Nanobody substitutions at a surface of the cancer-related nucleoside-triphosphatase

A protein surface that mixes exposed hydrocarbon with charged and polar groups sets a binder two tasks. It must cover the nonpolar patches, and it must compensate any polar group that it cuts off from water. The site considered here, on the mammalian cancer-related nucleoside-triphosphatase, is such a surface, built from helices and loops. The binder is a nanobody, whose three variable loops, CDR1, CDR2 and CDR3, extend from a conserved framework. All structures and binding effects described here are computed, not measured.

Target sequence: MARHVFLTGPPGVGKTTLIQKASEVLKSSGVPVDGFYTQEVRQGGRRIGFDVVTLSGLRGPLSRVGAGPPPGTWECRVGQYVVDLTSFEQLALPVLDAGVRSSPGPRVCVIDEVGKMELFSQPFVQAVRQTLAAPGTVVLGTIPVPKGKPLAFVEEIRSRADVQVFSVTKENRNHLLPDIVRCVQSGGK

Starting nanobody sequence: DVQLVESGGGLVQAGGSLRLSCAASGFTLRSYVMYWGRQAPGKGREWVSGILAFDDNAAYASSVKGRFTISRDNAKNTLYLQMNNLKPEDTALYYCARSLIILRRSEFYWGQGTQVTVSS

Folding the sequences together gives this model.
Amino acid sequence: MARHVFLTGPPGVGKTTLIQKASEVLKSSGVPVDGFYTQEVRQGGRRIGFDVVTLSGLRGPLSRVGAGPPPGTWECRVGQYVVDLTSFEQLALPVLDAGVRSSPGPRVCVIDEVGKMELFSQPFVQAVRQTLAAPGTVVLGTIPVPKGKPLAFVEEIRSRADVQVFSVTKENRNHLLPDIVRCVQSGGK
Amino acid sequence: DVQLVESGGGLVQAGGSLRLSCAASGFTLRSYVMYWGRQAPGKGREWVSGILAFDDNAAYASSVKGRFTISRDNAKNTLYLQMNNLKPEDTALYYCARSLIILRRSEFYWGQGTQVTVSS
């Protein structure tokens, strides 16, 4: 019996949009919803990176093309992007911690995305595990499609008995929202 | 006690190769995201490479990509950095690092480092 919901699918298929729509429906039903999602950042129509956006509206960089932050800053590079782990952790970890420490009652925690960039944060890996185990918490998240070298933590999530995965495609993305919301609401019981 | 002990540094001509080792004790290396960093004289610490826990997915600074390879041998609990086509600007103290698990930010255990000097 699934408790947590994860979306998977190719980049750009609309996973983040679907998470955002589901979050709005769940909020309007009176369920506390917290967490973060990622948004593309574009300049002149060209994607230059991604931001982390908390559901409370705080925003900062996850990654950018180019040279990256100043010397002495802890950075890593994944593909063409330089990842700002400090910014990511400052935004993402507090919203994951809220459910673990003292939040009353059932809640939904949005985690978009558990992917290669984010996994270079060991504290994030630990926070995700704790959130998945937290009583009363339902995770609504995203994971990348399996490609090339598997990401061991993503496969750990996918293999959990309490996780339902939805594969988002161009053909089904406009019809999945009710099913996603229903599954999340059932996990909260 | 967590310990990280780097070795394999030395003096090498430009274009040459070195393989650095980081022997880990007090923890299981496979279970942690591991990093190599470096510090050139008069400069701040620079991230060089990282490798994910439980798999071999790695990432590299743009200055070293294609020349350096991070790897580990879980049976020996040892992290490696293969450095090829070395350049004078690679001269630095090289150290390995393991994340601490702290809920609000990354913190690191570091080794003492091993000096790499690349002559032109």
């Amino acid at each position: 019996m699934a408790r947590h919901v994860f979306l998977t699918g190719p980049p750009g298929v609309g996973k983040t949009t679907l998470i955002q729509k589901a979050s709005e429906v769940l909020k309007s039903s009176g369920v506390p919803v917290d967490g973060f999602y990622t948004q593309e950042v574009r300049q002149g129509g060209r994607r230059i990176g991604f931001d982390v956006v908390t559901l409370s509206g705080l925003r900062g960089p996850l990654s950018r093309v180019g040279a990256g932050p100043p010397p002495g800053t802890w950075e890593c590079r994944v593909g063409q992007y330089v990842v700002d782990l400090t910014s990511f952790e400052q935004l993402a970890l507090p919203v994951l911690d809220a459910g673990v420490r003292s939040s009353p009652g059932p809640r939904v925690c949005v985690i978009d995305e558990v992917g290669k960039m984010e996994l270079f944060s060991q504290p994030f890996v630990q926070a995700v595990r704790q959130t998945l185990a937290a009583p009363g918490t339902v995770v609504l998240g995203t994971i990348p499609v399996p490609k090339g070298k598997p990401l061991a933590f993503v496969e750990e999530i996918r293999s959990r008995a309490d996780v339902q995965v939805f594969s988002v495609t161009k053909e089904n993305r406009n019809h999945l929202l009710p099913d996603i919301v229903r599954c999340v609401q059932s996990g909260g019981k | 006690d967590v310990q990280l002990v780097e070795s394999g540094g030395g003096l090498v001509q430009a274009g040459g190769s070195l393989r650095l080792s980081c022997a880990a004790s007090g923890f299981t290396l496979r279970s942690y995201v591991m990093y190599w960093g470096r510090q050139a004289p008069g400069k701040g610490r620079e991230w060089v490479s990282g490798i994910l826990a439980f798999d071999d997915n790695a990432a590299y600074a743009s200055s070293v990509k294609g020349r350096f390879t991070i790897s580990r041998d879980n049976a020996k609990n040892t992290l490696y950095l293969q450095m090829n086509n070395l350049k004078p600007e690679d001269t630095a103290l090289y150290y390995c690092a393991r994340s601490l698990i702290i809920l609000r930010r990354s913190e690191f255990y570091w080794g003492q480092g091993t000096q790499v000097t690349v002559s032109s």

Residues are numbered sequentially along each chain, not by an antibody convention. Each candidate is compared with the parent sequence, meaning the best design up to that point.

The first candidate carries Phe108→Leu in CDR3, where the phenylalanine ring rests against the target's Trp74. Predicted affinity rises, and this becomes the parent sequence. Leucine keeps the tryptophan contact, while the binder's Tyr35 gains packing with target Phe120 and its Val33 loses packing with target Gln122. A smaller side chain that is still nonpolar may let the neighboring rings settle together more comfortably.

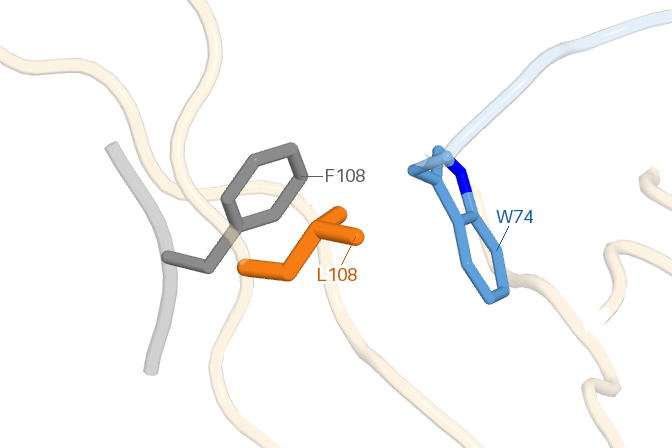
Phe108→Leu beside target Trp74, with the old side chain in gray, the new one in orange and target residues in blue. Dashes in these pictures mark polar contacts in a single prediction; a bond that most other predictions lack is treated as absent in the text.

Arg104 in CDR3 lies against the target's Leu93 and Asp97 and forms a salt bridge with the latter. With Arg104→Asn, predicted affinity is essentially unchanged, so the parent sequence stands. Asparagine only grazes Leu93, and the salt bridge is gone. The ion pair probably earns little more than it costs to draw its charges away from water.

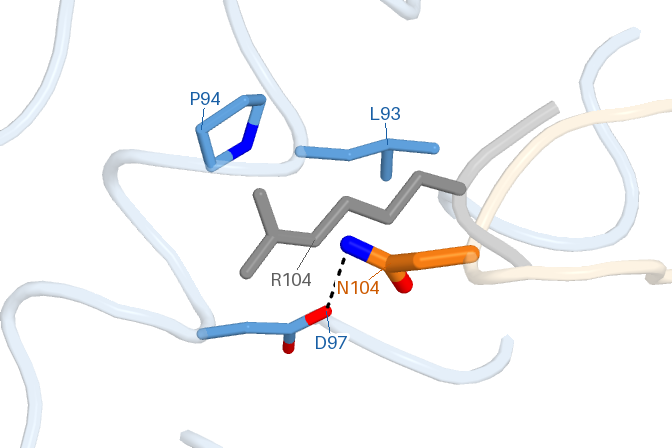
Arg104→Asn with target Leu93, Pro94 and Asp97.

Ile101→Ala shortens a CDR3 side chain that covers Gln122, Pro123 and Gln126 on a target helix. Predicted affinity holds steady, and isoleucine is retained. Alanine makes only faint contact with the glutamines, while the binder's Glu46 and Asn57 pick up contacts with target Gly72 and Lys149, respectively. Either the bulk of isoleucine contributes little or these gains offset its loss.

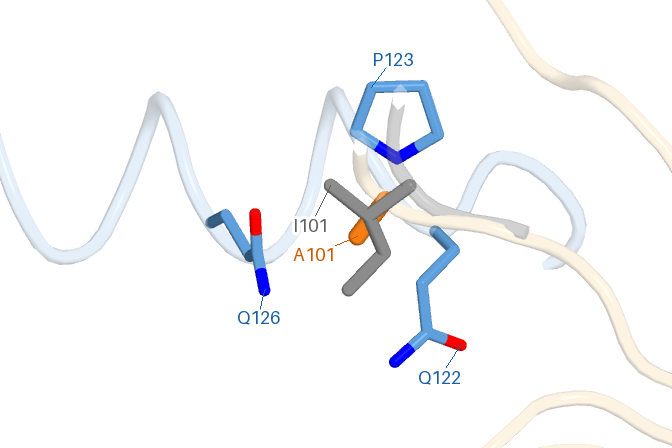
Ile101→Ala with target Gln122, Pro123 and Gln126.

Leu108→Asp puts a carboxylate in place of the CDR3 leucine that touches target Trp74. Predicted affinity falls sharply, and the substitution is dropped. No reliable model of the complex emerges, so the new contacts are unknown. Phenylalanine and leucine both offer the indole ring a nonpolar face, whereas aspartate would presumably have to shed water with little in return.

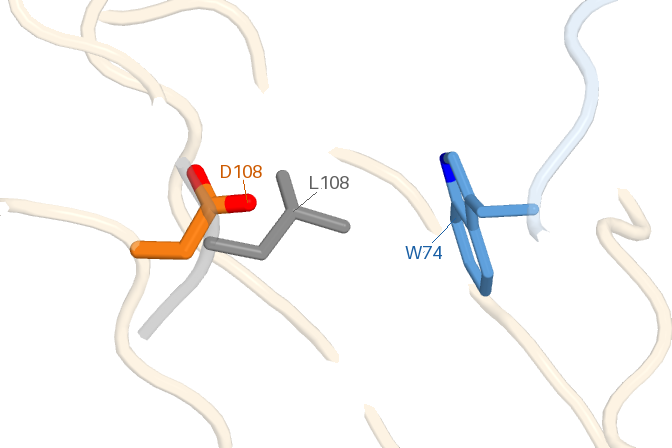
Leu108→Asp laid onto the parent's pose, beside target Trp74.

In CDR2, Asp55 sits against the target's Ala152 and hydrogen bonds to its backbone. Asp55→Thr brings a large fall in predicted affinity, and aspartate stays. The candidate cannot be placed on the target with confidence. Threonine is polar too, but its hydroxyl may lack the reach or the charge to replace a carboxylate at this backbone site.

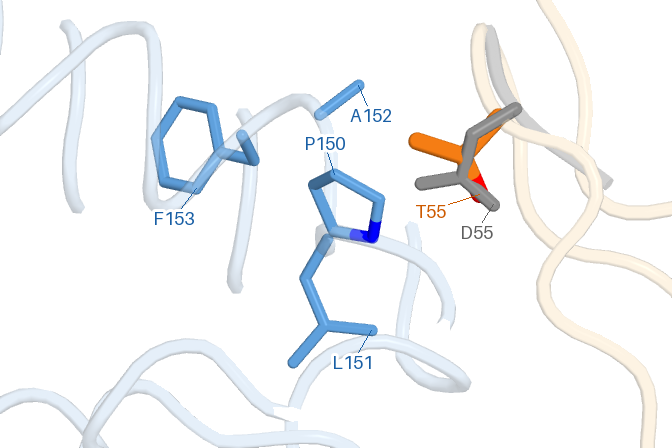
Asp55→Thr superimposed on the parent's pose, with target Pro150, Leu151, Ala152 and Phe153.

Ile101→Thr keeps the branched shape of the CDR3 residue that meets target Gln122, Pro123 and Gln126, but makes it smaller and more polar. There is no appreciable change in predicted affinity, and the parent sequence is kept. Threonine packs against Gln122 alone. As with alanine, full nonpolar coverage of this helix appears dispensable.

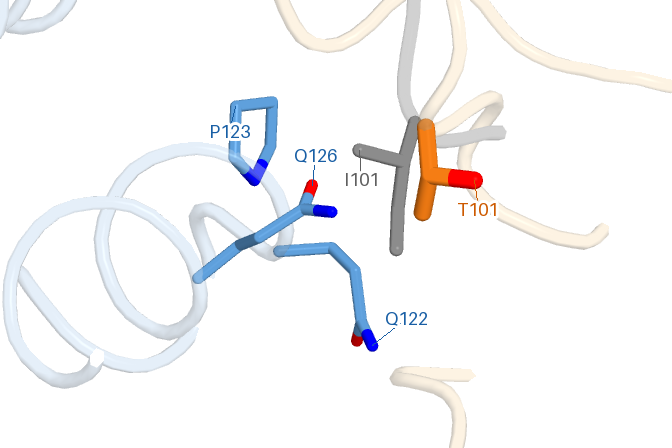
Ile101→Thr beside target Gln122, Pro123 and Gln126.

Ala59 of CDR2 nestles against the target's Val78 and Phe120, and Ala59→Trp exchanges its methyl group for a large aromatic side chain. Predicted affinity falls steeply, so alanine remains. The resulting binding geometry is too uncertain to interpret. The likely cause is crowding, since hydrophobic surroundings cannot reward a ring that has no room to fit.

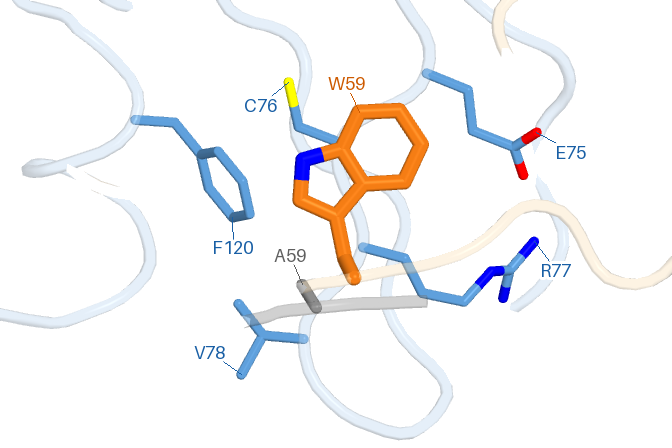
Ala59→Trp with target Glu75, Cys76, Arg77, Val78 and Phe120.

Ser106 in CDR3 hydrogen bonds to target Glu89 through both backbone and side chain, and also touches target Pro123. Ser106→Thr leaves predicted affinity about level and is not adopted. The bonds to Glu89 persist, the Pro123 contact lapses, and the binder's Val33 regains its packing with target Gln122. The shared hydroxyl probably makes serine and threonine nearly interchangeable here.

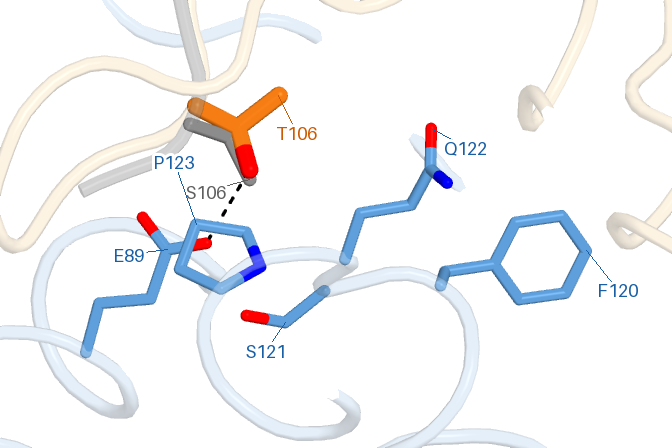
Ser106→Thr with target Glu89 and the stretch from Phe120 to Pro123.

Ile102→Val trims a CDR3 residue that has no persistent contact with the target. Predicted affinity rises, and the substitution joins Leu108 in the parent sequence. Valine has no lasting target contact either, so the interface contacts do not explain the gain. An effect on the shape of the loop is one possibility.

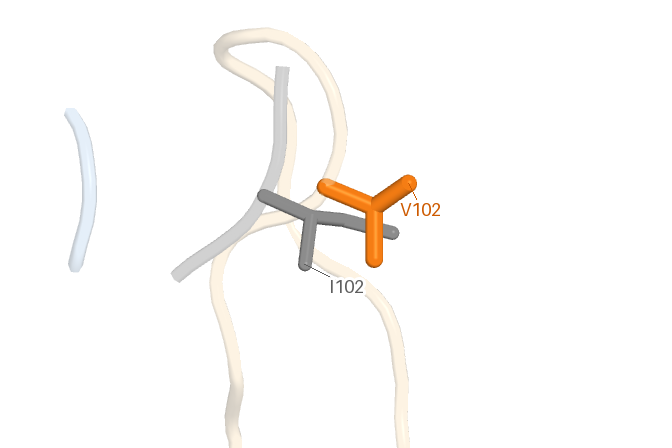
Ile102→Val, with no target residue near enough to be drawn.

Ser106→Leu places a hydrocarbon side chain where the CDR3 serine uses its backbone and hydroxyl to bond with target Glu89. The result is a large fall in predicted affinity, and serine is kept. Of those bonds, only the backbone one survives. The binder also loses the packing of Tyr35 on target Phe120 and of Ile101 on target Pro123. Given that threonine is tolerated, the position seems to need a hydroxyl, a small size, or both.

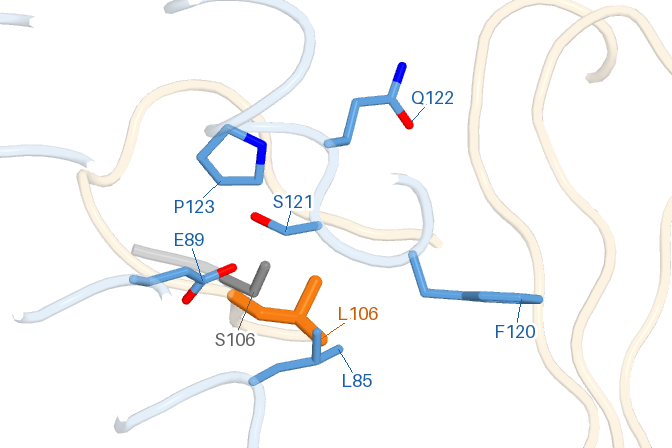
Ser106→Leu with target Leu85, Glu89 and the stretch from Phe120 to Pro123.

Ile101→Gly removes altogether the CDR3 side chain that lies across target Gln122, Pro123 and Gln126. Predicted affinity falls by a wide margin, and the candidate is set aside. Glycine scarcely reaches the glutamines, although the binder's Tyr32 now leans on Gln122. Alanine gives up much the same contacts without penalty, so lost packing is a poor explanation. More plausibly, glycine loosens the backbone and makes the loop costlier to hold in its bound shape.

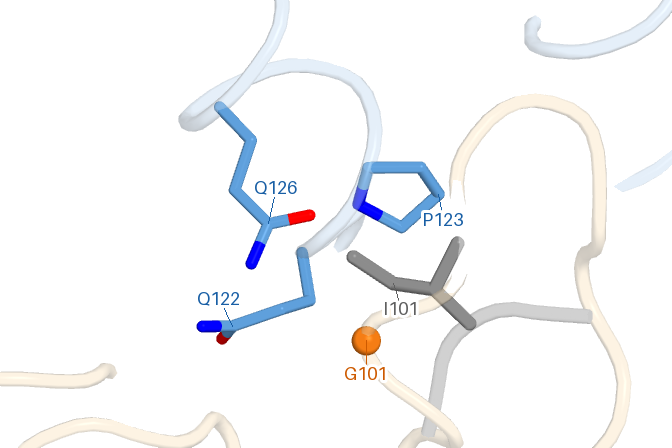
Ile101→Gly next to target Gln122, Pro123 and Gln126.

Ser31 of CDR1 forms a hydrogen bond from its backbone to the target's Gln122. With Ser31→Asp, predicted affinity rises, and Asp31 is carried forward alongside Val102 and Leu108. The backbone bond remains, and the carboxylate finds no direct partner on the target. Elsewhere, the binder's Ser99 and Arg104 gain packing with target Gln122 and Asp97, respectively, while its Ala59 loses touch with target Val78. The benefit may therefore be indirect, perhaps a small shift in how the nanobody sits.

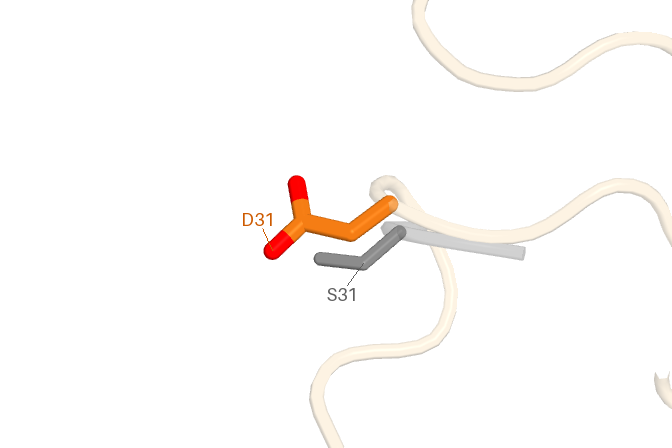
Ser31→Asp, with no target residue close enough to appear.

Asn57→Glu introduces a charge in CDR2, where asparagine hydrogen bonds to the backbone of target Pro150 and rests on target Leu151. Predicted affinity falls, and asparagine is retained. Glutamate keeps the Leu151 contact and forms a salt bridge with target Lys116, but the bond to Pro150 disappears. An amide can donate a hydrogen bond to a backbone carbonyl and a carboxylate cannot, and the new ion pair apparently fails to cover that loss.

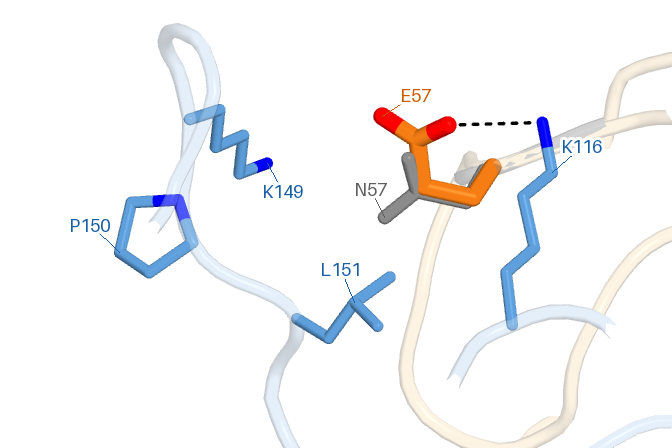
Asn57→Glu with target Lys116, Lys149, Pro150 and Leu151.

Val33 in CDR1 presses its side chain against target Phe120, while its backbone bonds to target Gln122. Val33→Thr, which exchanges a methyl for a hydroxyl, makes predicted affinity fall and is not kept. Threonine still meets Phe120, but the backbone bond is lost. The binder's Phe54 and Arg104 also lose packing with target Arg129 and Asp97, respectively, as its Arg105 comes against target Glu89. Because the two side chains are so alike in shape, added polarity beside the aromatic ring is the likely disturbance.

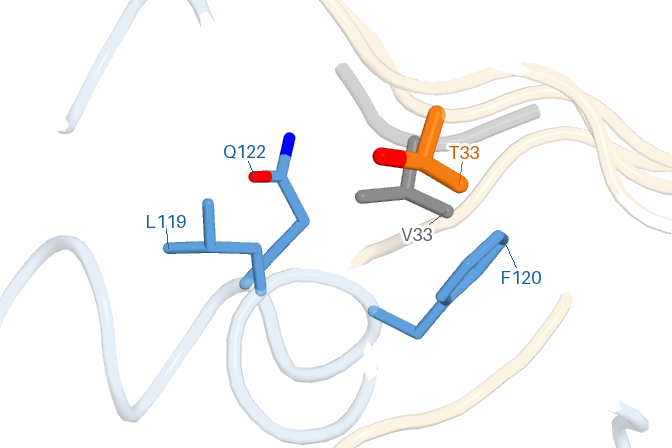
Val33→Thr with target Leu119, Phe120 and Gln122.

Asp55→Ile substitutes a nonpolar residue for the CDR2 aspartate that touches target Ala152 and bonds to its backbone. Predicted affinity falls far below that of the parent sequence, which is kept. The modelled complex is not dependable enough to show contacts. Isoleucine has no side-chain group for hydrogen bonding, and its failure together with that of threonine suggests that the carboxylate matters. Both replacements also branch close to the backbone, which could strain the loop.

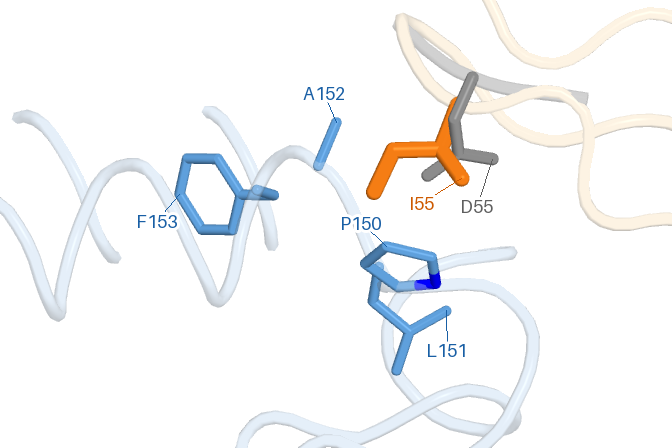
Asp55→Ile laid onto the parent's pose, with target Pro150, Leu151, Ala152 and Phe153.

Tyr32→Val removes an aromatic ring from a CDR1 residue that only brushes target Gln122. Predicted affinity stays about the same, and tyrosine remains. Valine is similarly peripheral. The binder gains packing of Val33 on target Gln122 and of Arg105 on target Glu89, but its Tyr35 no longer bonds to the backbone of target Phe120, and its Phe54 parts from target Arg129. These changes may roughly cancel.

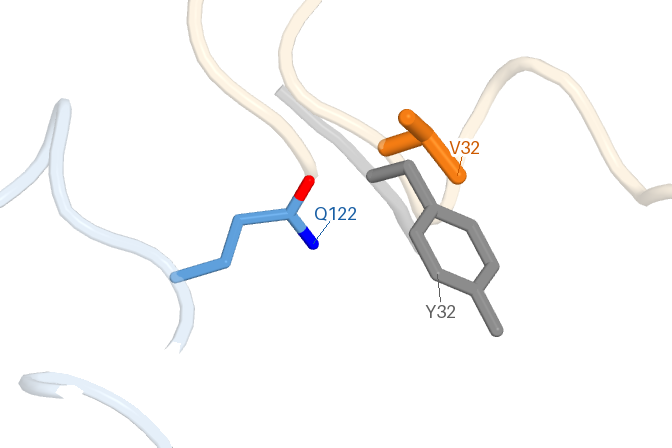
Tyr32→Val beside target Gln122.

The best design in the series carries Ser31→Asp + Ile102→Val + Phe108→Leu, and its predicted affinity is far above that of the starting nanobody. Its interface is modelled with confidence.

Final nanobody sequence: DVQLVESGGGLVQAGGSLRLSCAASGFTLRDYVMYWGRQAPGKGREWVSGILAFDDNAAYASSVKGRFTISRDNAKNTLYLQMNNLKPEDTALYYCARSLIVLRRSELYWGQGTQVTVSS

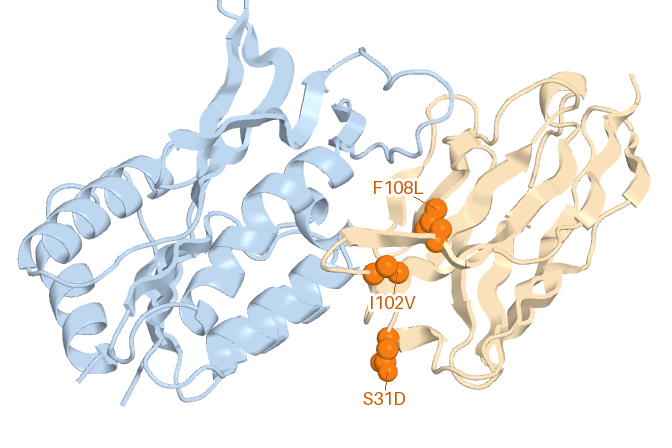
The whole final complex, with the target in pale blue, the binder in pale orange and the side chains that differ from the start as orange spheres.

The predictions favor a binder that covers the target's Trp74 and Phe120 with closely fitted nonpolar surface. In the final model, the binder's Tyr35, Trp47, Leu108 and Trp110 meet the tryptophan, and its Val33, Tyr35, Leu52 and Ala59 meet the phenylalanine. Among the residues compared, leucine is preferred at binder position 108, valine at 33 and the small alanine at 59.

Around this core, the predictions favor particular polar groups on the binder: aspartate at 55 and asparagine at 57 for the target backbone at Ala152 and Pro150, and serine or threonine at 106 for target Glu89. The binder's Asp31 and Val102 are also preferred, although neither adds a direct contact. Positions 32 and 104 tolerate the replacements tried, and 101 accepts isoleucine, threonine or alanine. The substitutions to avoid, on predicted affinity, are a negative charge at 108 or 57, a hydroxyl at 33, a large ring at 59, threonine or isoleucine at 55, a bulky hydrocarbon at 106 and glycine at 101.